User: The target is a probable chorismate pyruvate-lyase from Coxiella burnetii: MKKQLFWAPQNEIPSTLWTANERSWLTHPGSLTQRLRKTTDGQIQHHLLREVFDAPVDEETQLLGISQPELALIREIEWRYFESLWVAGRVVIPKKTLEREGSPLNHIGERSLGDILFANAKFTRGDLEFRQITADHPYYFYVKEIANGSCIWARRSLFYFERDPLLVSEIFSPALFLESSVSND

The starting design is a 64-residue minibinder: MRERRRRFYRRLDLLAVKAYQSSGPTKERFVRAYKRTLRIYQAGGVDEEEEERFIRELEAILAE

In silico complex, binder last:
């Protein structure tokens, strides 16, 4: 089976690599947070796992236009339906973006970043990119307890507060796709 | 009790990932059993022996 092992926009991904349900979730243009809530009748749970200043991985620094050893605010979250992992999230916020006048990013707390990003007109979104991650990719860490050697779909996009970027990456567990499918018993 | 529930869901998530790579009638049978298992478990009252039976049923489907 062919795999998507590098980041690419939707129009460069062969339609045979994902089901209609996978494509619908991965390419969702609006708030993933709101879709998760709707799909689960409000039962989806958001957990902030870690929020620290740390060095981003190399591909993130290149995308964000920042230099090593520049630190960024790294925010790691998960979405669980009951105890099933549905989405793991990683957010990289350069200090420049965090410090921009009027930025709401200093006080996110336990809230979903998606609620902040889609409620504030000063945020704009860059294009979505997609890949399947394998054990050799740093993002595999977030799903290693469930991945069992499989490759896992992820998406990423830049957001901009005015002109200053941040990166949002989301790793989608197969449990989400299986539980949200319309397959009948 | 909370730790037991987390272990059960982790086992289910591992099986879901494994099933995700399969296709055809096997995957369809797995998905039906998996969703039924979740419905029953979420309703409560499932003991450890019943948890193991659910896991064995799901594993057997994938082994076919």
């Amino acid at each position: 089976m062919k795999k998507q092992l590098f980041w690419a926009p939707q129009n460069e991904i062969p339609s045979t690599l994902w089901t209609a349900n996978e494509r619908s979730w991965l390419t969702h243009p609006g708030s993933l947070t709101q879709r998760l809530r709707k799909t689960t009748d409000g039962q989806i749970q958001h957990h902030l796992l870690r929020e620290v200043f740390d060095a981003p991985v190399d591909e993130e620094t290149q995308l964000l236009g920042i230099s090593q050893p520049e630190l960024a605010l790294i925010r790691e979250i998960e979405w669980r339906y009951f105890e099933s992992l549905w989405v793991a999230g990683r957010v990289v916020i350069p200090k420049k973006t965090l410090e921009r006048e009027g930025s709401p990013l200093n006080h996110i707390g336990e809230r979903s970043l998606g609620d902040i990003l889609f409620a504030n007109a000063k945020f704009t979104r860059g294009d979505l990119e997609f890949r399947q991650i394998t054990a050799d990719h740093p993002y595999y860490f977030y799903v290693k307890e469930i991945a069992n050697g499989s490759c896992i779909w992820a998406r990423r996009s830049l957001f901009y507060f005015e002109r200053d970027p941040l990166l949002v990456s989301e790793i989608f567990s197969p449990a989400l796709f299986l539980e949200s499918s319309v397959s009948n018993d | 009790m909370r730790e037991r529930r987390r272990r059960f869901y982790r086992r289910l998530d591992l099986l879901a990932v494994k099933a995700y790579q399969s296709s055809g009638p096997t995957k369809e049978r797995f998905v039906r059993a998996y969703k039924r298992t979740l419905r029953i478990y979420q309703a409560g009252g499932v003991d450890e022996e019943e948890e193991e039976r659910f896991i064995r049923e799901l594993e057997a489907i994938l082994a076919e």

Where does it sit?

Advisor: The structures and binding changes here all come from a computational model, not from measurement. Binder helix 1 runs from the target's F82–L85 segment, which meets binder Y9 and D13, past the target's E145–S150 loop to its E22, P174 and F177, which meet binder Y20. Helix 2 lies along target E179, S181 and D185 and reaches back to F82.

User: Call the best design so far the template. What does the binder mutation Q42R do?

Advisor: Predicted affinity falls sharply. Binder Q42, in helix 2, rests against target F82, whereas the arginine variant cannot be placed reliably on the target. A longer, charged side chain may fit poorly beside that aromatic ring. The starting design remains the template.

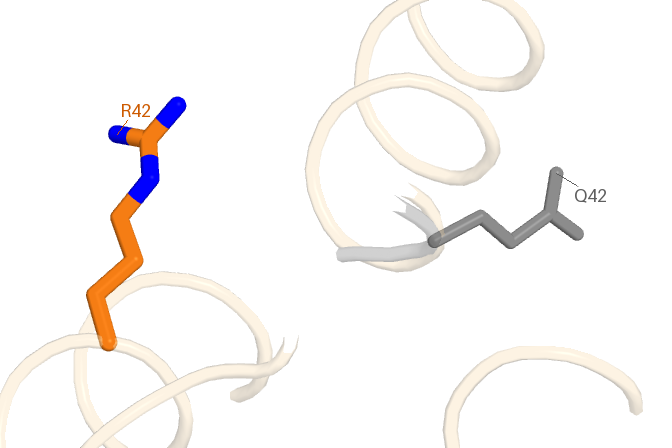
Q42R with the old binder overlaid on the new pose, the old side chain gray and the new orange; target residues, blue in these close-ups, are too distant to appear here. Only one of the repeated predictions is pictured each time, with dashes for its possible hydrogen bonds; only those that persist from model to model count as bonds in the text.

User: What about R5H with L14N?

Advisor: This variant scores above the start and becomes the template. In helix 1, binder R5 touches target E83, while H5 has no steady partner. Binder L14 leans on target I146, while N14 hydrogen-bonds to the backbone of target E145 and I146. An amide plausibly suits the loop's available backbone groups, but the mutations arrive together, so neither takes the credit alone.

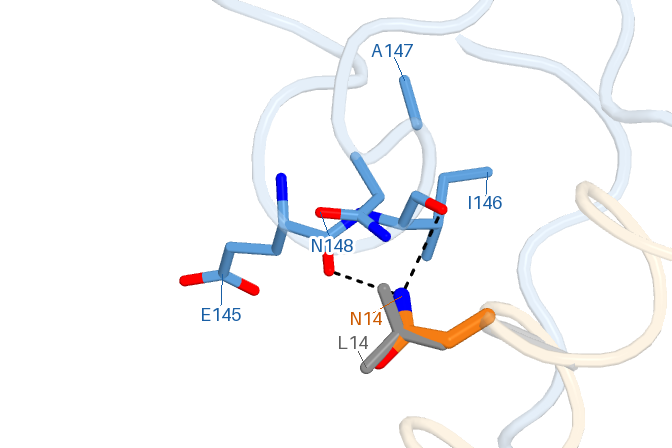
L14N beside target E145, I146, A147 and N148.

User: And Q21N?

Advisor: Predicted affinity is essentially unchanged, so the template keeps Q21. Both amides hydrogen-bond from helix 1 to target S150. Elsewhere, binder N14 gains a hydrogen bond to target N148 and binder R32 a salt bridge to target D185, while binder V17 and V31 lose touch with target I146 and L178, respectively. These shifts may cancel out.

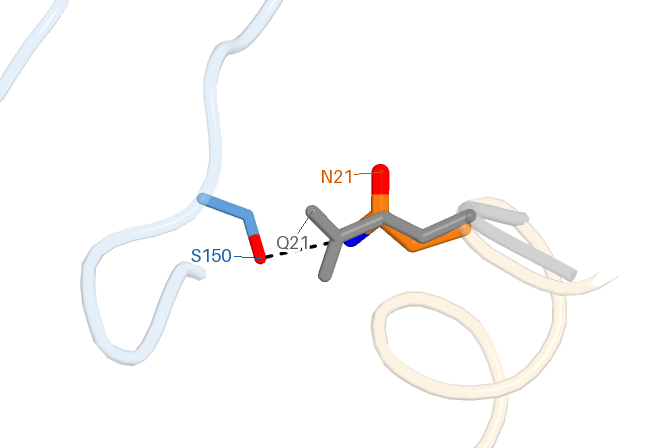
Q21N next to target S150.

User: How does V17A fare?

Advisor: The modelled interaction gets much stronger, and A17 joins the template. Binder V17, in helix 1, contacts target I146, A147 and P174; alanine keeps A147 and P174. Meanwhile, the backbone of binder N14 gains a hydrogen bond to target N148, and binder F30 meets target L178. Trimming the branched valine to a methyl group probably lets both helices settle more snugly against the target.

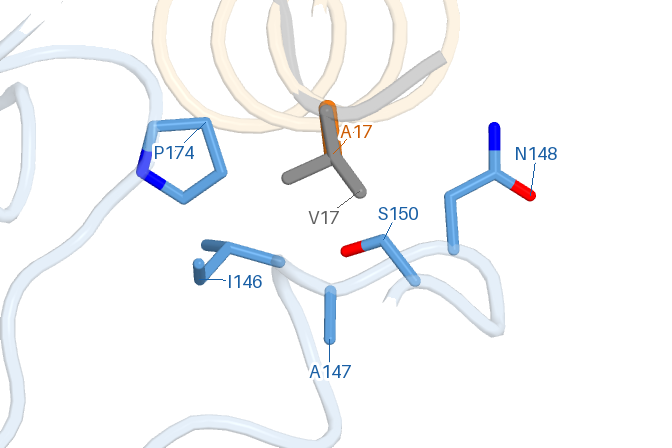
V17A among target I146, A147, N148, S150 and P174.

User: What happens with A16D?

Advisor: It is strongly disfavored by the calculation, so A16 stays. That helix 1 alanine only grazes target P174, A175 and L178, and with aspartate no dependable complex emerges. A carboxylate would probably shed water beside this nonpolar patch without finding a compensating partner.

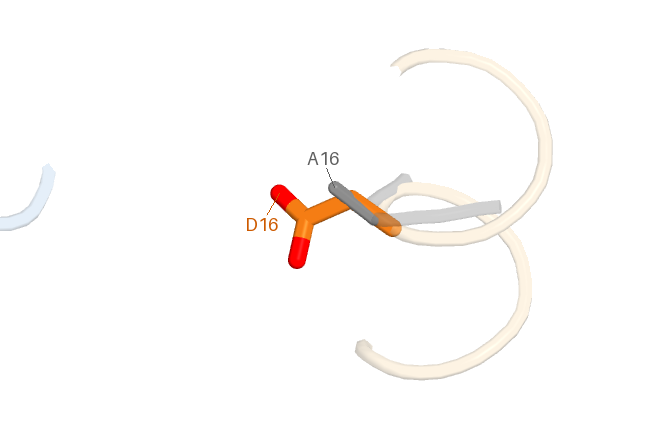
A16D with the old binder overlaid on the new pose and no target residue near enough to draw.

User: And H5A together with Y9E?

Advisor: The pair scores far below the template and is dropped. Binder H5 has no steady contact to lose, but Y9, a turn along helix 1, lies against target F82, E83 and S84. The variant's placement is uncertain. Losing the tyrosine seems the likelier cause, though this pair cannot establish that.

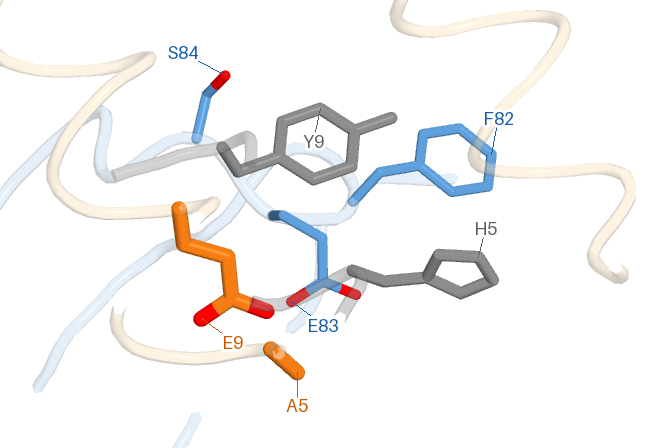
Y9E and H5A with target F82, E83 and S84.

User: What does Q42I give?

Advisor: A much weaker modelled interaction, so the template is unchanged. Binder Q42 contacts target F82, but isoleucine leaves no trustworthy arrangement to inspect. A hydrophobic residue might seem a natural neighbor for phenylalanine, yet branching near the backbone or losing the amide may outweigh that.

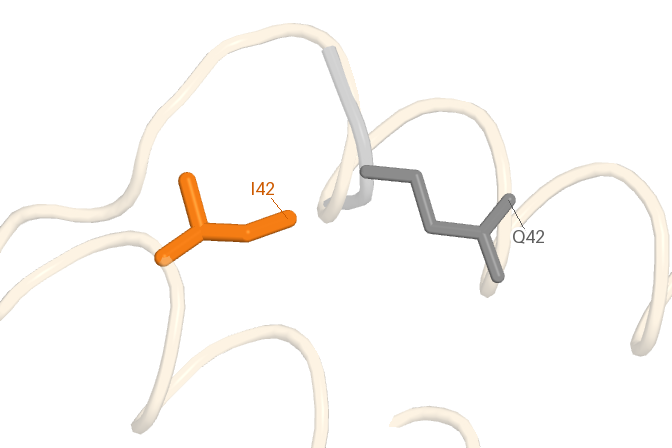
Q42I with the old binder superimposed on the new pose and no target residue within drawing range.

User: How about A19D plus Q42W?

Advisor: Predicted affinity falls steeply, and neither is kept. In the template, binder A19 in helix 1 brushes target L178, and binder Q42 meets target F82. The variant has no well-defined docking position. Charge beside the leucine, a bulky indole beside the phenylalanine, or both could be responsible.

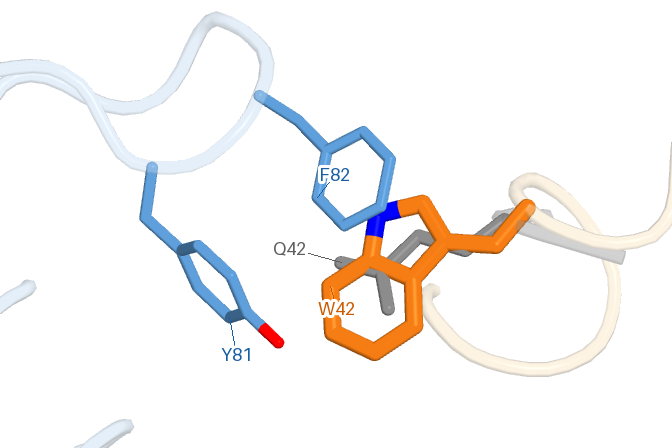
Q42W near target Y81 and F82.

User: What comes of N14I with A17L?

Advisor: The calculation heavily disfavors them, and the template stands. Binder N14 hydrogen-bonds to the target's E145 backbone, and binder A17 fits against target A147 and P174. The new contacts cannot be read with confidence. Isoleucine has no side-chain hydrogen-bond donor and leucine needs more room than alanine, so either might unsettle the fit along the loop.

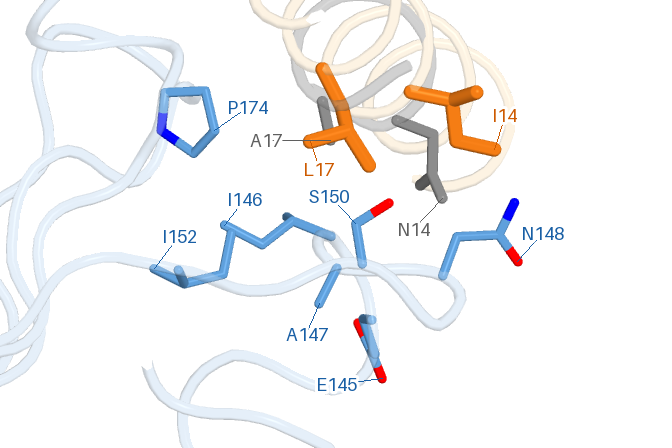
A17L and N14I with the target's E145–N148 stretch, S150, I152 and P174.

User: And Y9E combined with Q42R?

Advisor: This variant scores far below the template and is set aside. Binder Y9 and Q42 approach target F82 from different helices, and replacing both leaves the complex unresolved. Q42R is already disfavored alone on the starting design, so this says little about Y9E itself.

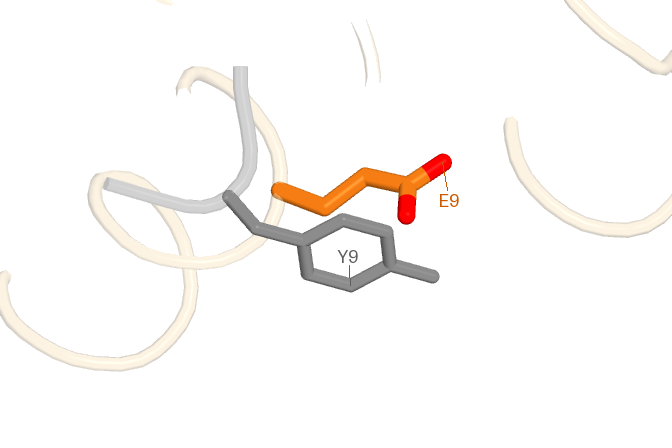
Y9E with the old binder laid over the new pose and no target residue close enough to show.

User: What about Y9W and Y20M?

Advisor: The modelled interaction gets much weaker, so both tyrosines stay. Binder W9 still covers target F82, E83 and S84. Binder M20 keeps the contacts with target E22, P174 and F177 and adds L178, but loses the tyrosine's hydrogen bond to E22.

Along the target loop, binder N14 loses its backbone hydrogen bond to N148, and binder A17 and Q21 lose their packing against A147 and S150. Binder R6 gains a salt bridge to target E83 but also nears the like-charged target R80. The lost hydrogen bonds and looser loop contact may explain the drop, though it cannot be assigned to one mutation.

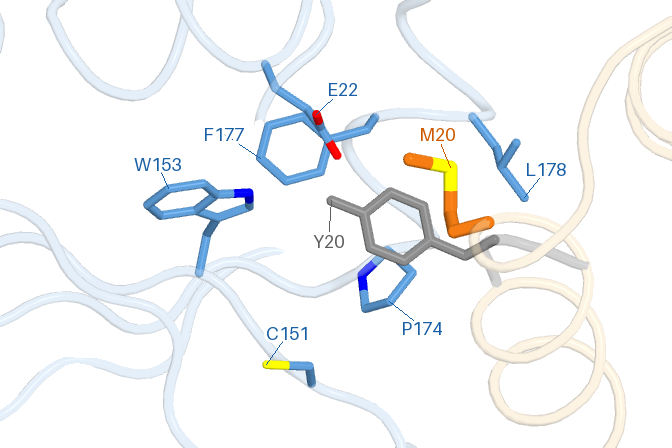
Y20M among target E22, C151, W153, P174, F177 and L178.

User: What does N14R do?

Advisor: Predicted affinity rises slightly, and R14 enters the template. Like asparagine, it hydrogen-bonds to the target's E145 backbone, touches target I146 and bonds through its own backbone to target N148. It also lies against N148 and forms a further hydrogen bond with it. Arginine's reach and donor groups may account for the small gain.

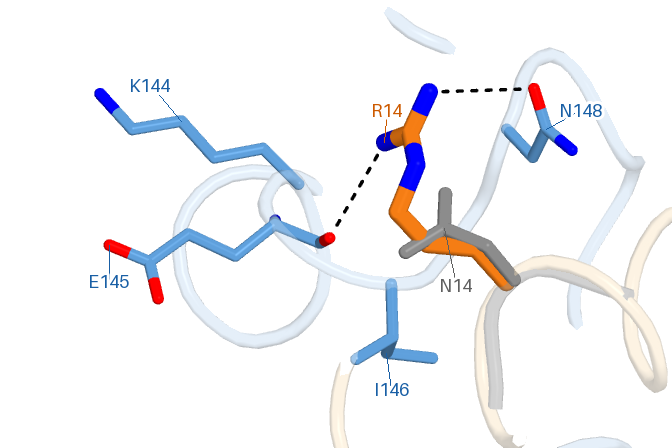
N14R alongside target K144, E145, I146 and N148.

User: And Y9E by itself?

Advisor: It is strongly disfavored by the calculation, so Y9 remains. The tyrosine spreads across target F82, E83 and S84, whereas the glutamate variant finds no reliable seat. This mutation alone is therefore enough for a large predicted loss, probably because it removes a broad ring and puts negative charge near target E83.

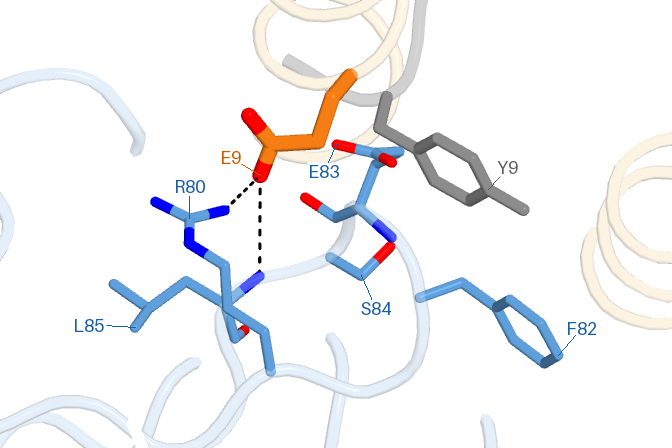
Y9E with target R80, F82, E83, S84 and L85.

User: How do R14L and A17V fare together?

Advisor: They score far below the template and are not carried forward. Both restore starting residues, and the resulting placement is uncertain. Leucine cannot make arginine's side-chain hydrogen bonds to the target loop, and valine adds bulk by target A147 and P174. That agrees with the earlier results, without separating the two effects.

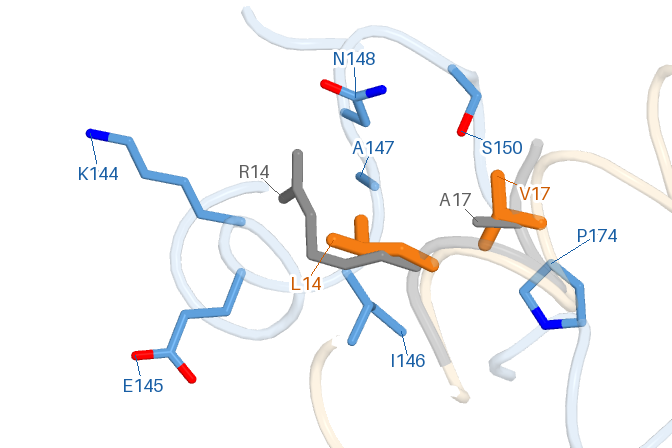
R14L and A17V with the target's K144–N148 stretch, S150 and P174.

User: What about A16Y with K18S?

Advisor: Predicted affinity falls a long way, and the template holds. In helix 1, binder A16 just reaches target P174, A175 and L178, and binder K18 skims target N148. The variant yields no convincing complex, and such light contacts do not explain the loss. Tyrosine may be too large here, but K18S could also contribute.

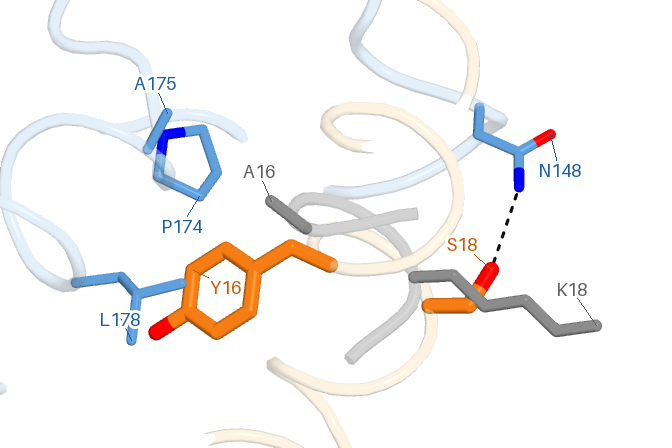
A16Y and K18S with target N148, P174, A175 and L178.

User: Which design comes out best overall?

Advisor: The one carrying R5H, L14R and V17A, which scores far above the start and has a confidently predicted interface: MRERHRRFYRRLDRLAAKAYQSSGPTKERFVRAYKRTLRIYQAGGVDEEEEERFIRELEAILAE

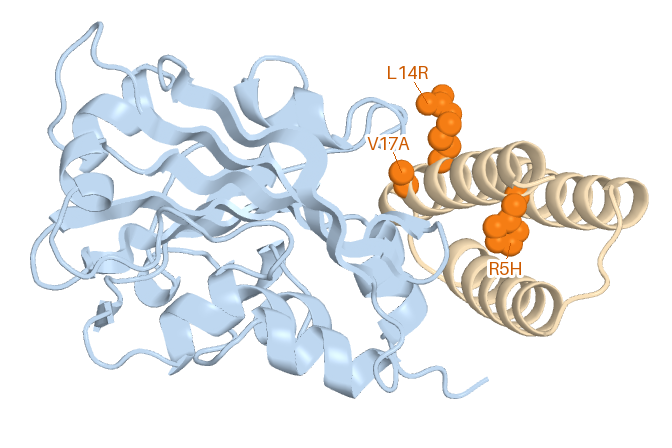
The whole final complex, with the target pale blue, the binder pale orange and the side chains that differ from the start as orange spheres.

User: So what does this target want from a binder?

Advisor: Along the target's E145–S150 loop, the predictions favor a hydrogen-bond donor at binder position 14, arginine slightly ahead of asparagine, and a small alanine at 17 against target A147 and P174. Around target F82, they favor the binder's aromatic Y9 and neutral, polar Q42. Binder Y20, bonding to target E22, also seems worth keeping, though it is only changed in a pair.

Binder D13 hydrogen-bonds to target S84 and L85, while binder F30, V31, Y34, K35 and L38 line target L178 and E179. These contribute to the modelled interface, but their alternatives are untested.

The predictions argue against acidic residues at binder positions 9 and 16, arginine or isoleucine at 42, and valine at 17. Larger residues at 16, 17 or 42 and aspartate at 19 also look risky, although that evidence comes only from paired mutations.